Mutations in an antibody Fv against UPF0250 protein ENJ21_03155

The target was UPF0250 protein ENJ21_03155: MRDDKTDNGAPEASDESLMKFPCEFSVKAMGKNEAGFDGLVVELMKAHCEIPEGAVKVRPSANDNYLSVTVTITAESKEQMDKIYQALSDHDKVIMAL

The starting Fv, with its heavy chain (HC) and light chain (LC) each numbered sequentially, was: VH: QVQLVQSGAEVKKPGASVKVSCKASGYTFIRYNIHWVRQAPGQGLEWMGWIFPLFGTTNYAQKVQGRVTMTADTSTSTAYMDLRSLRSDDTAVYYCARIAVIGDDTVWGQGTTVTVSS VL: DIVMTQTPLSLSVTPGQPASISCKSSQSPLDKNIKFVLYWYLQKPGQPPQLLIYEETLRASGVPDRFSGSGSGTDFTLKISRVEAEDVGIYYCMQLVLQKLTFGQGTKVEIK

Co-folded model of the target and the binder:
């Protein structure tokens, strides 16, 4: 029934994944511009993925009150990405993760 | 240009369901949340939840938890809000919106009037 | 649960006079870990909400400079330095916190 003709581990769901793993993917986390927010984002993500050198970009908002931290990784599965987003969204200092 | 275009007005009886669509254009649909917000006649704005289309993950407001399902069809860049077990107090204009967290890149759909009456 | 309380709920203003709308979050100011972003919207009759102020104080594109946002902690204010006829509508504050949106009750602004 589900995936009986597909042997490559493709996900079965009404909302099919658009990602073909492994792939390069940029995770964005947003919070207040406070010391250590970028380090916090990296720490939360490191529990679930490798973060290569040069992967992290930090941009303050126009009035400098907020940070957008973008971390580019090799995403290896939907399960891995779910764990990453759960870790980010569970932390009080992360306003939103995309 | 970024646009969110919603389906047309609906008239429903109590106990029925309604499914409102929101077609996005002009941006990368799967990378931004779509929020649903409703407004009963003469009342304020009430957040219902969001969907993140890339993963299909959702976050529902407690008031509608258990009665709402938000979905996305990434092949048509269309988000859907399905509200079940309708009651007369679900009569409202339903909006979809892409709301920027940082910056002013926020877009609202035109609204969909849903009337629930006997 | 966080509640956003606006005052006043209704405001009748002579054209050219200032208006001020207050928005207060029920969130404890002592909880330093919970972070949020505050916005102001105007909803004109028969239209969707339109963004006026983002990130507490910044005017959205195309918003006249007679609109200004201020505040910190849990208390925020929208000011209109000189109310014009096109400013009629319902003003909402909105908070994005813990992955959720919360709106104030709205403040109806009318010209008398």
């Amino acid at each position: 029934m589900r995936d009986d003709k597909t042997d490559n581990g493709a996900p079965e769901a009404s909302d099919e994944s658009l990602m073909k793993f492994p792939c390069e993917f940029s995770v964005k986390a947003m919070g207040k511009n406070e010391a250590g927010f970028d380090g916090l984002v990296v720490e939360l993500m490191k529990a679930h993925c490798e973060i290569p050198e040069g992967a992290v970009k930090v941009r303050p908002s126009a009035n400098d009150n907020y940070l957008s931290v973008t971390v580019t990784i090799t995403a290896e599965s939907k399960e891995q990405m779910d764990k990453i987003y759960q870790a980010l969204s569970d932390h009080d200092k992360v306003i939103m993760a995309l | 240009q970024v646009q969110l275009v919603q389906s047309g007005a609906e008239v429903k009886k109590p106990g029925a369901s309604v499914k409102v669509s929101c077609k996005a254009s002009g941006y990368t649909f799967i990378r931004y949340n779509i929020h649903w917000v409703r407004q009963a006649p003469g009342q304020g704005l009430e957040w219902m939840g969001w969907i993140f289309p890339l993963f299909g993950t959702t976050n529902y407001a407690q008031k509608v938890q258990g009665r709402v399902t938000m979905t996305a069809d990434t092949s048509t860049s269309t988000a859907y809000m399905d509200l079940r077990s309708l009651r007369s107090d679900d009569t409202a204009v339903y909006y979809c919106a892409r709301i920027a967290v940082i910056g002013d890149d926020t877009v609202w759909g035109q609204g969909t009037t849903v009337t629930v009456s006997s | 649960d966080i509640v956003m309380t606006q005052t006043p709920l209704s405001l009748s203003v002579t054209p050219g006079q200032p208006a001020s709308i207050s928005c207060k979050s029920s969130q404890s100011p002592l909880d330093k870990n919970i972070k949020f972003v505050l916005y102001w919207y105007l909803q004109k009759p028969g239209q969707p909400p339109q963004l006026l102020i983002y990130e507490e104080t910044l005017r959205a594109s195309g918003v006249p400079d007679r609109f200004s946002g201020s505040g910190s902690g849990t208390d925020f204010t929208l000011k209109i330095s000189r109310v014009e006829a096109e400013d009629v509508g319902i003003y909402y504050c909105m908070q994005l916190v813990l992955q959720k949106l919360t709106f104030g009750q709205g403040t109806k602004v009318e010209i008398k």

Every structure and outcome described here came from a computational prediction of the interface, and none was measured at the bench.

The first candidate carried LC E55W, in CDR-L2, and predicted binding was sharply reduced. The glutamate had hydrogen-bonded to target S61 and rested against target Y66. With tryptophan in its place, the Fv could not be positioned reliably, so there were no new contacts to interpret. The indole may simply have been too large for the site. The starting design remained the current lead.

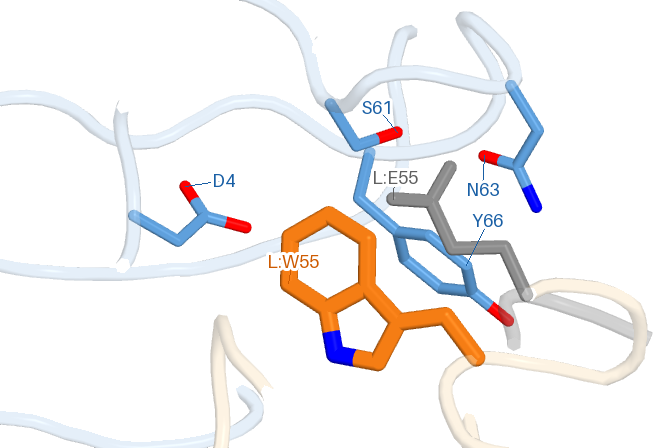
LC E55W with target S61, N63 and Y66; in the close-ups the old side chain is gray, the new one orange and the target's residues blue. The close-ups each come from a single predicted structure, whose polar contacts are dashed; some don't hold up in repeat predictions, and the text doesn't count them.

One residue along, LC E56G was expected to reduce affinity. This glutamate had both packed against target Y66 and hydrogen-bonded to it, whereas glycine made no lasting contact with the target. Losing that hold on the tyrosine was the likeliest cause, although glycine can also loosen a loop.

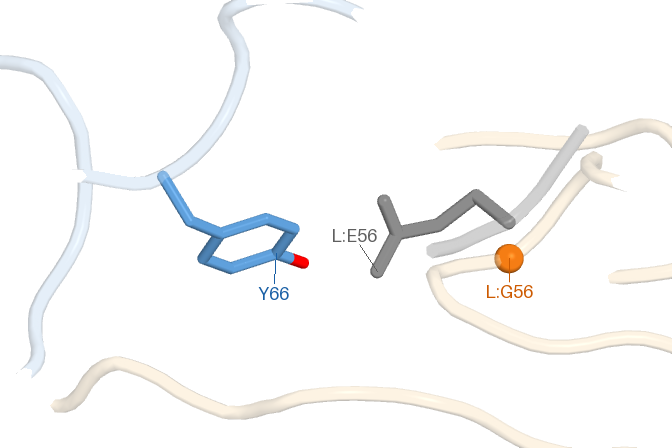
LC E56G beside target Y66.

In CDR-H1, HC R31W gave a large predicted loss. Arginine had lain against target F25 and formed a hydrogen bond to the backbone of target S26, but the tryptophan candidate yielded no trustworthy complex. An aromatic ring can be a good partner for phenylalanine, yet it probably could not substitute for a flexible side chain that offered both an aliphatic stem and a polar tip.

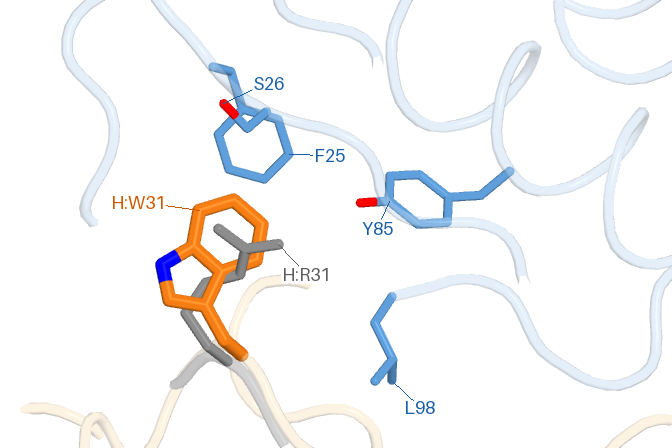
HC R31W, laid onto the earlier design's pose, with target F25, S26, Y85 and L98.

The mutation LC F36R, in CDR-L1, reduced predicted binding. The hydrogen bond from this position to target Y66 used the binder's backbone and survived the exchange. However, the Fv shifted on the target, separating LC I34 from target D92 and LC K35 from target K93. This suggested that the phenylalanine helped hold the loop in a shape that let its neighbours pack.

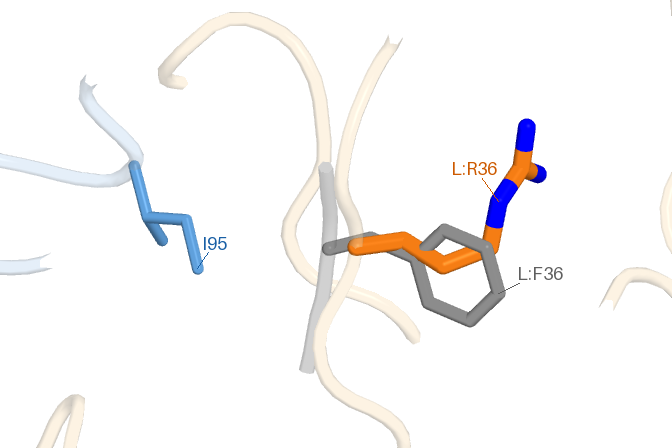
LC F36R shown with target I95.

HC V101I, which added a carbon to a CDR-H3 side chain, came out as a predicted loss. Isoleucine kept the valine's contacts with target M30 and M96 and also reached target L98. Elsewhere, HC W50 met target M96, LC L58 met target A62, and LC Q99 hydrogen-bonded to the backbone of target A97, while LC K35 stopped packing against target K93. The contacts, mostly gains, did not explain the result.

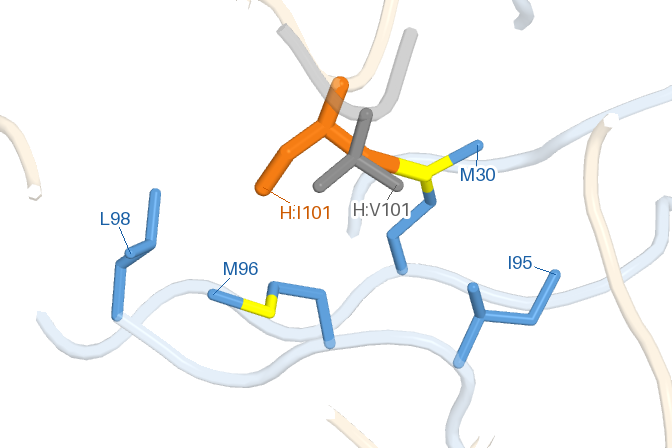
HC V101I among target M30, I95, M96 and L98.

Back in CDR-L2, LC E56L was expected to reduce affinity greatly. In place of the glutamate's packing and hydrogen bond with target Y66, there was no dependable binding arrangement at all. Since neither glycine nor leucine could stand in, the position appeared to need its polar group, and leucine's branched bulk may have been an added burden.

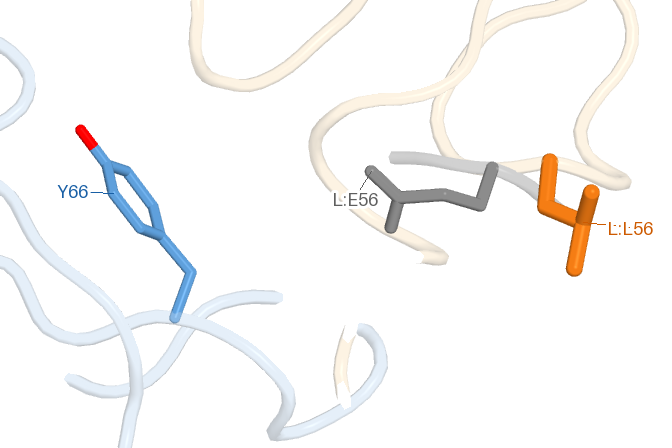
LC E56L next to target Y66.

With LC E55F, predicted binding was essentially unchanged. Phenylalanine gave up the hydrogen bond to target S61 but packed against target M30, S61 and Y66, and its backbone bonded to target N63. The Fv moved, bringing HC W50 onto target M96 and HC I102 onto target L98, and letting LC T57 hydrogen-bond to target N63. In return, HC R31 lost its bond to target S26, HC F52 left target L98 and HC V101 left target M30. The changes seemed to cancel, so the site apparently tolerated a ring smaller than tryptophan's. The starting design was still the current lead.

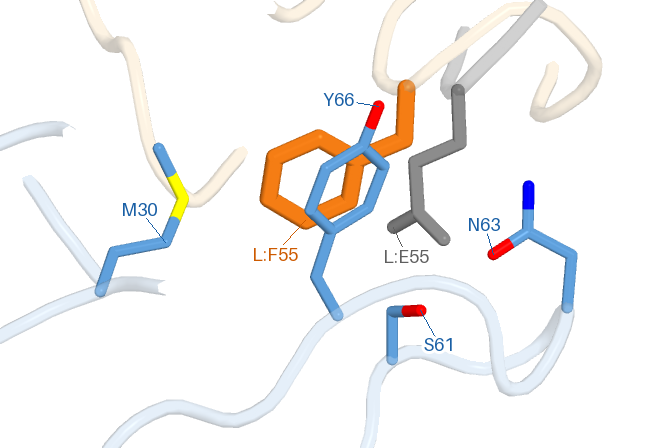
LC E55F with target M30, S61, N63 and Y66.

The next candidate, LC L98R in CDR-L3, produced a predicted gain. Leucine had only grazed target D92, and a hydrocarbon has little to offer a carboxylate. Arginine, longer and positively charged, formed a salt bridge with that aspartate, which most simply accounted for the improvement. This candidate became the current lead.

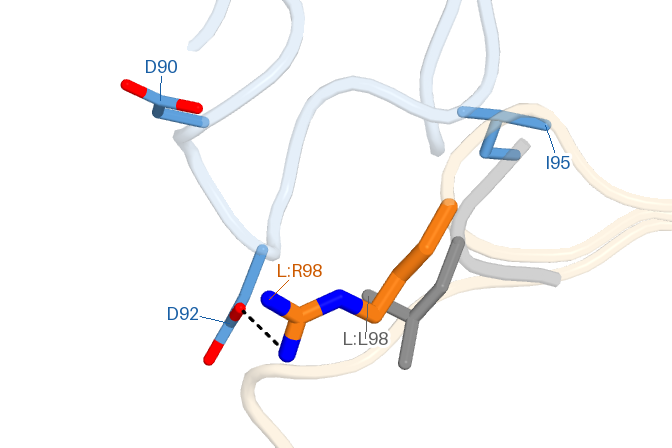
LC L98R with target D90, D92 and I95.

On that background, HC F52R in CDR-H2 was expected to enhance affinity substantially. In the current lead, the phenylalanine had packed against target L98. Arginine instead lay along target Y85 and hydrogen-bonded to the backbone of target A97. As the complex readjusted, HC N33 took up contact with target L98, and HC F55 exchanged target F25 and Y85 for target F21. Arginine plausibly suited the site because it could satisfy a backbone carbonyl while still packing against a ring. The mutation joined LC L98R in the current lead.

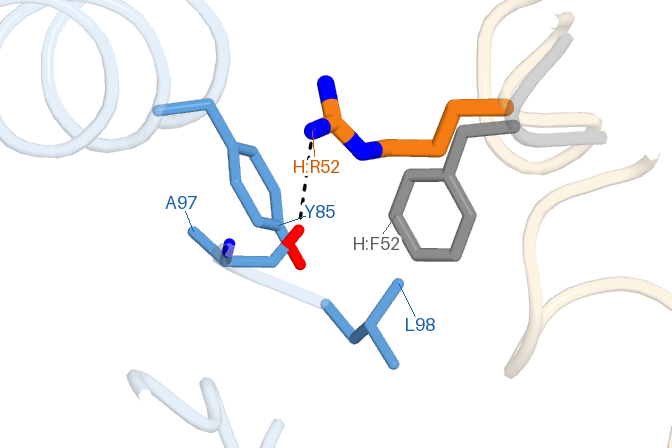
HC F52R with target Y85, A97 and L98.

LC K35V, in CDR-L1, made no appreciable difference to predicted binding. Valine kept the lysine's packing against target K32, K93 and I95 but could not keep its salt bridge to target E34. Meanwhile, LC E55 gained packing against target N63 and a hydrogen bond to its backbone, and LC L58 reached target A62. Either the salt bridge was worth little or these additions offset it. The current lead kept its lysine.

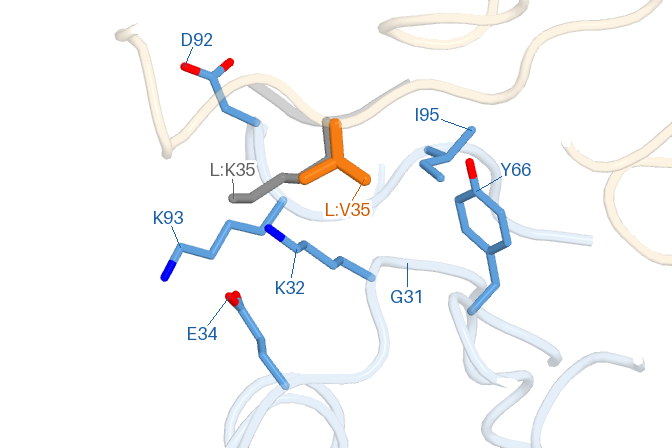
LC K35V with target K32, E34, K93 and I95 among the surrounding residues.

Predicted binding was reduced by HC G56T, in CDR-H2. Glycine had made no consistent contact with the target, and threonine merely brushed target D15, so the contacts gave little explanation. One possibility was that the loop needed a backbone conformation that glycine adopts more easily than a beta-branched residue does.

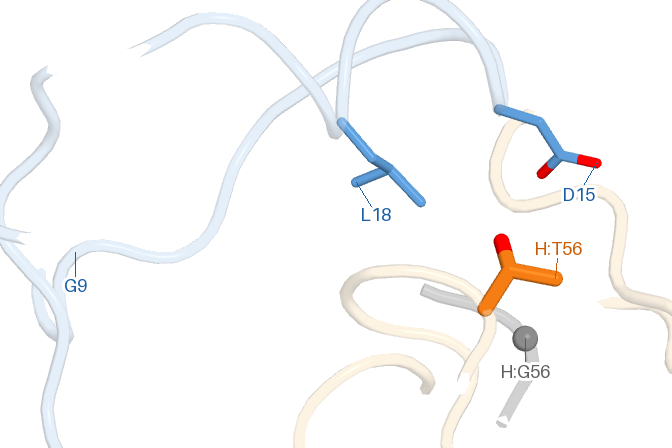
HC G56T with target G9, D15 and L18.

The candidate carrying LC R98I showed a predicted loss. The salt bridge to target D92 disappeared, and isoleucine made only a glancing contact with target I95. Both leucine and isoleucine had now fared worse than arginine here, supporting the idea that this position contributed through charge and reach.

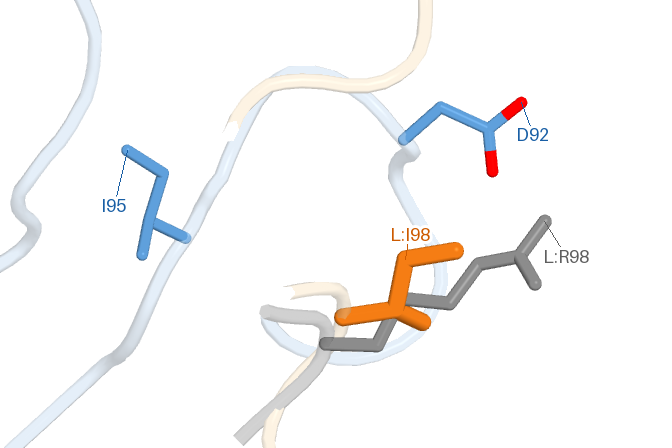
LC R98I near target D92 and I95.

Nearby in CDR-L3, LC L96I left predicted binding about where it was. Leucine had touched target I95 and M96, while its isomer retained only I95. The missing contact seemed dispensable, perhaps because other binder residues also covered that methionine. The mutation was not carried forward.

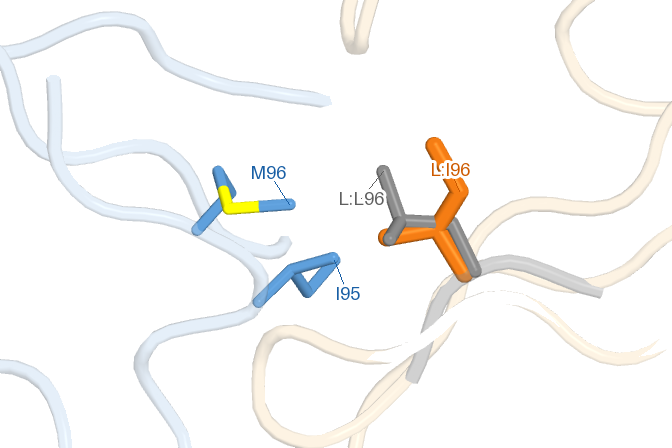
LC L96I beside target I95 and M96.

For LC V37Y, in CDR-L1, the predicted loss was large. Valine had sat against both target Y66 and I95, but tyrosine kept only the latter, and the Fv was displaced. The effects reached both chains: HC N33 came off target L98, HC I102 off target S68 and LC I34 off target D92. The likely reading was that a snug site for a small side chain could not take a phenol ring without disturbing the wider interface.

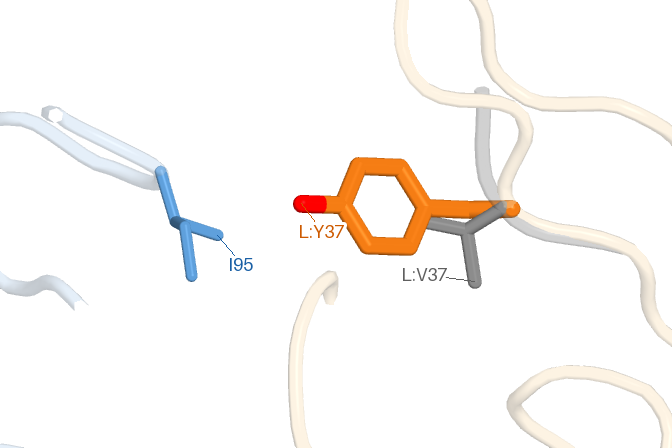
LC V37Y with target I95, the old binder laid onto the new pose.

In CDR-H1, HC N33R was expected to reduce affinity. Asparagine had packed against target L98, whereas arginine lay on target M96 and hydrogen-bonded to the backbone of target A97. HC I102 also lost contact with target S68. Because HC R52 already engaged that same stretch of backbone, another arginine may have brought crowding and charge repulsion that outweighed its hydrogen bond.

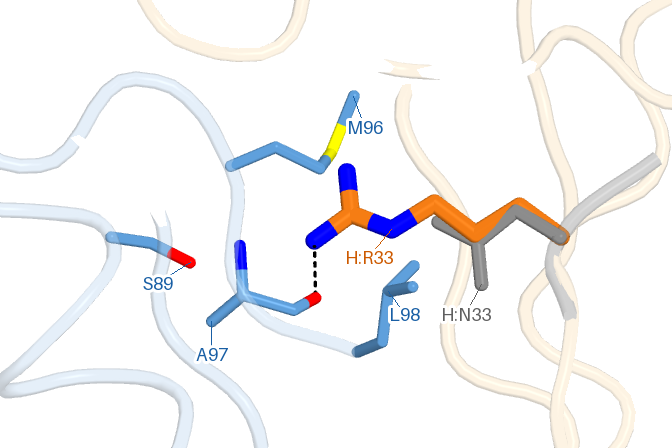
HC N33R with target S89, M96, A97 and L98.

The mutation HC F55L, in CDR-H2, improved predicted binding. Phenylalanine had spread across target M19, F21, K78 and M81, while leucine settled on target M81 and Y85, a helical turn apart. The smaller side chain may have fitted that helix face more closely. The other changes did not explain the gain, since HC R31 moved near the like-charged target K28 and LC E55 lost a backbone hydrogen bond to target N63. This candidate took over as the current lead.

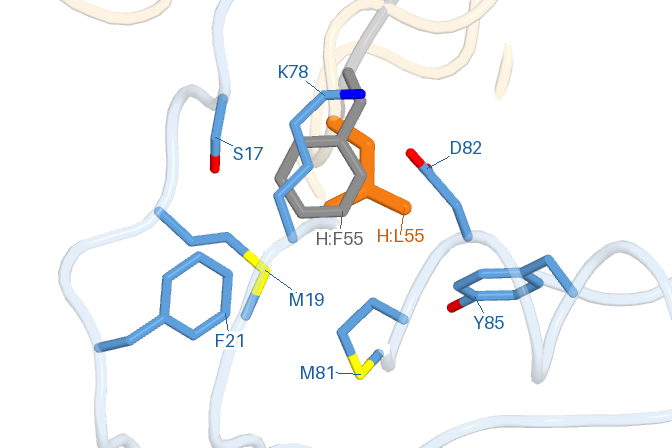
HC F55L with target M19, F21, K78, M81 and Y85 among the surrounding residues.

HC R52F, which restored the starting residue at that position, strongly reduced predicted binding. Phenylalanine packed against target Y85 and L98 but had no way to make the arginine's hydrogen bond to the backbone of target A97, and HC N33 lost its packing against target M96 and L98. LC E55 recovered its backbone bond to target N63 and HC R31 drew away from target K28, but these changes evidently did not compensate. The preference for arginine thus held with either phenylalanine or leucine at HC 55, and the arginine stayed.

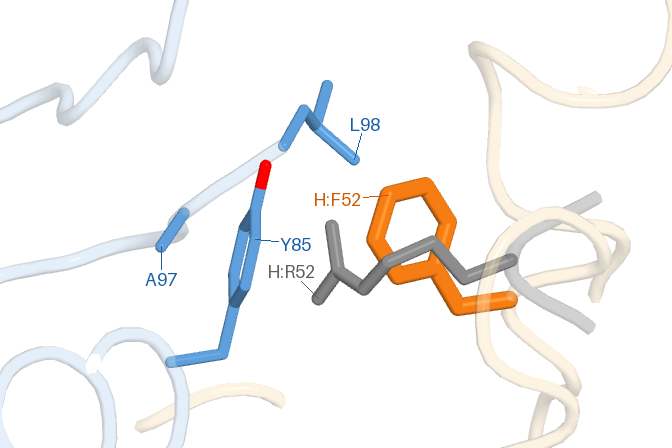
HC R52F with target Y85, A97 and L98.

The best design overall combined LC L98R, HC F52R and HC F55L. Its interface was modelled with confidence, and its predicted binding was far better than that of the starting Fv.

Its sequence was: VH: QVQLVQSGAEVKKPGASVKVSCKASGYTFIRYNIHWVRQAPGQGLEWMGWIRPLLGTTNYAQKVQGRVTMTADTSTSTAYMDLRSLRSDDTAVYYCARIAVIGDDTVWGQGTTVTVSS VL: DIVMTQTPLSLSVTPGQPASISCKSSQSPLDKNIKFVLYWYLQKPGQPPQLLIYEETLRASGVPDRFSGSGSGTDFTLKISRVEAEDVGIYYCMQLVRQKLTFGQGTKVEIK

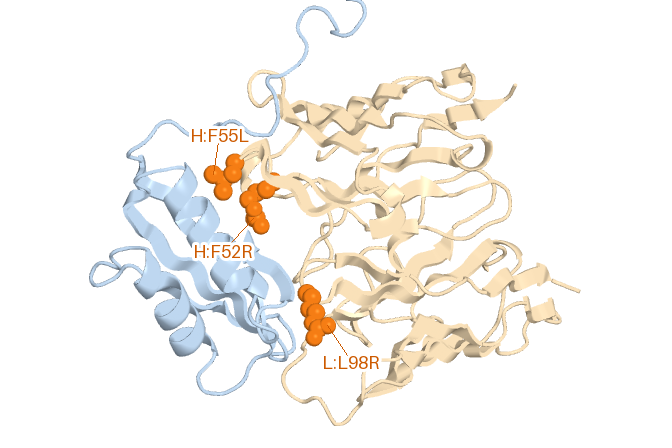
The whole final complex, with the target pale blue, the binder pale orange and the side chains that differ from the start as orange spheres.

Taken together, the predictions favored a binder that covered the target's hydrophobic residues with modestly sized aliphatic side chains. HC V101, HC I102, LC V37 and LC L96 lay over the strand surface formed by target M30, Y66, I95 and M96, while HC L54 and L55 covered target M19, F25, M81 and Y85. Extra bulk was often unhelpful in these patches: valine was preferred to isoleucine at HC 101 and to tyrosine at LC 37, and leucine to phenylalanine at HC 55.

Around that packing, the predictions favored polar side chains with a definite partner. The clearest were arginine at HC 52, lying on target Y85 and bonding to the backbone of target A97, and arginine at LC 98, paired with target D92. They also favored keeping HC R31 against target F25 and S26, and LC E56 against target Y66. LC Q99 bonded to the backbone of the target's C-terminal segment, though it was never varied. There was some latitude for valine at LC 35, phenylalanine at LC 55 and isoleucine at LC 96. The things to avoid, by these predictions, were tryptophan at HC 31 or LC 55, glycine or leucine at LC 56, threonine in place of HC G56, hydrophobic residues at HC 52 or LC 98, and arginine at HC 33 or LC 36.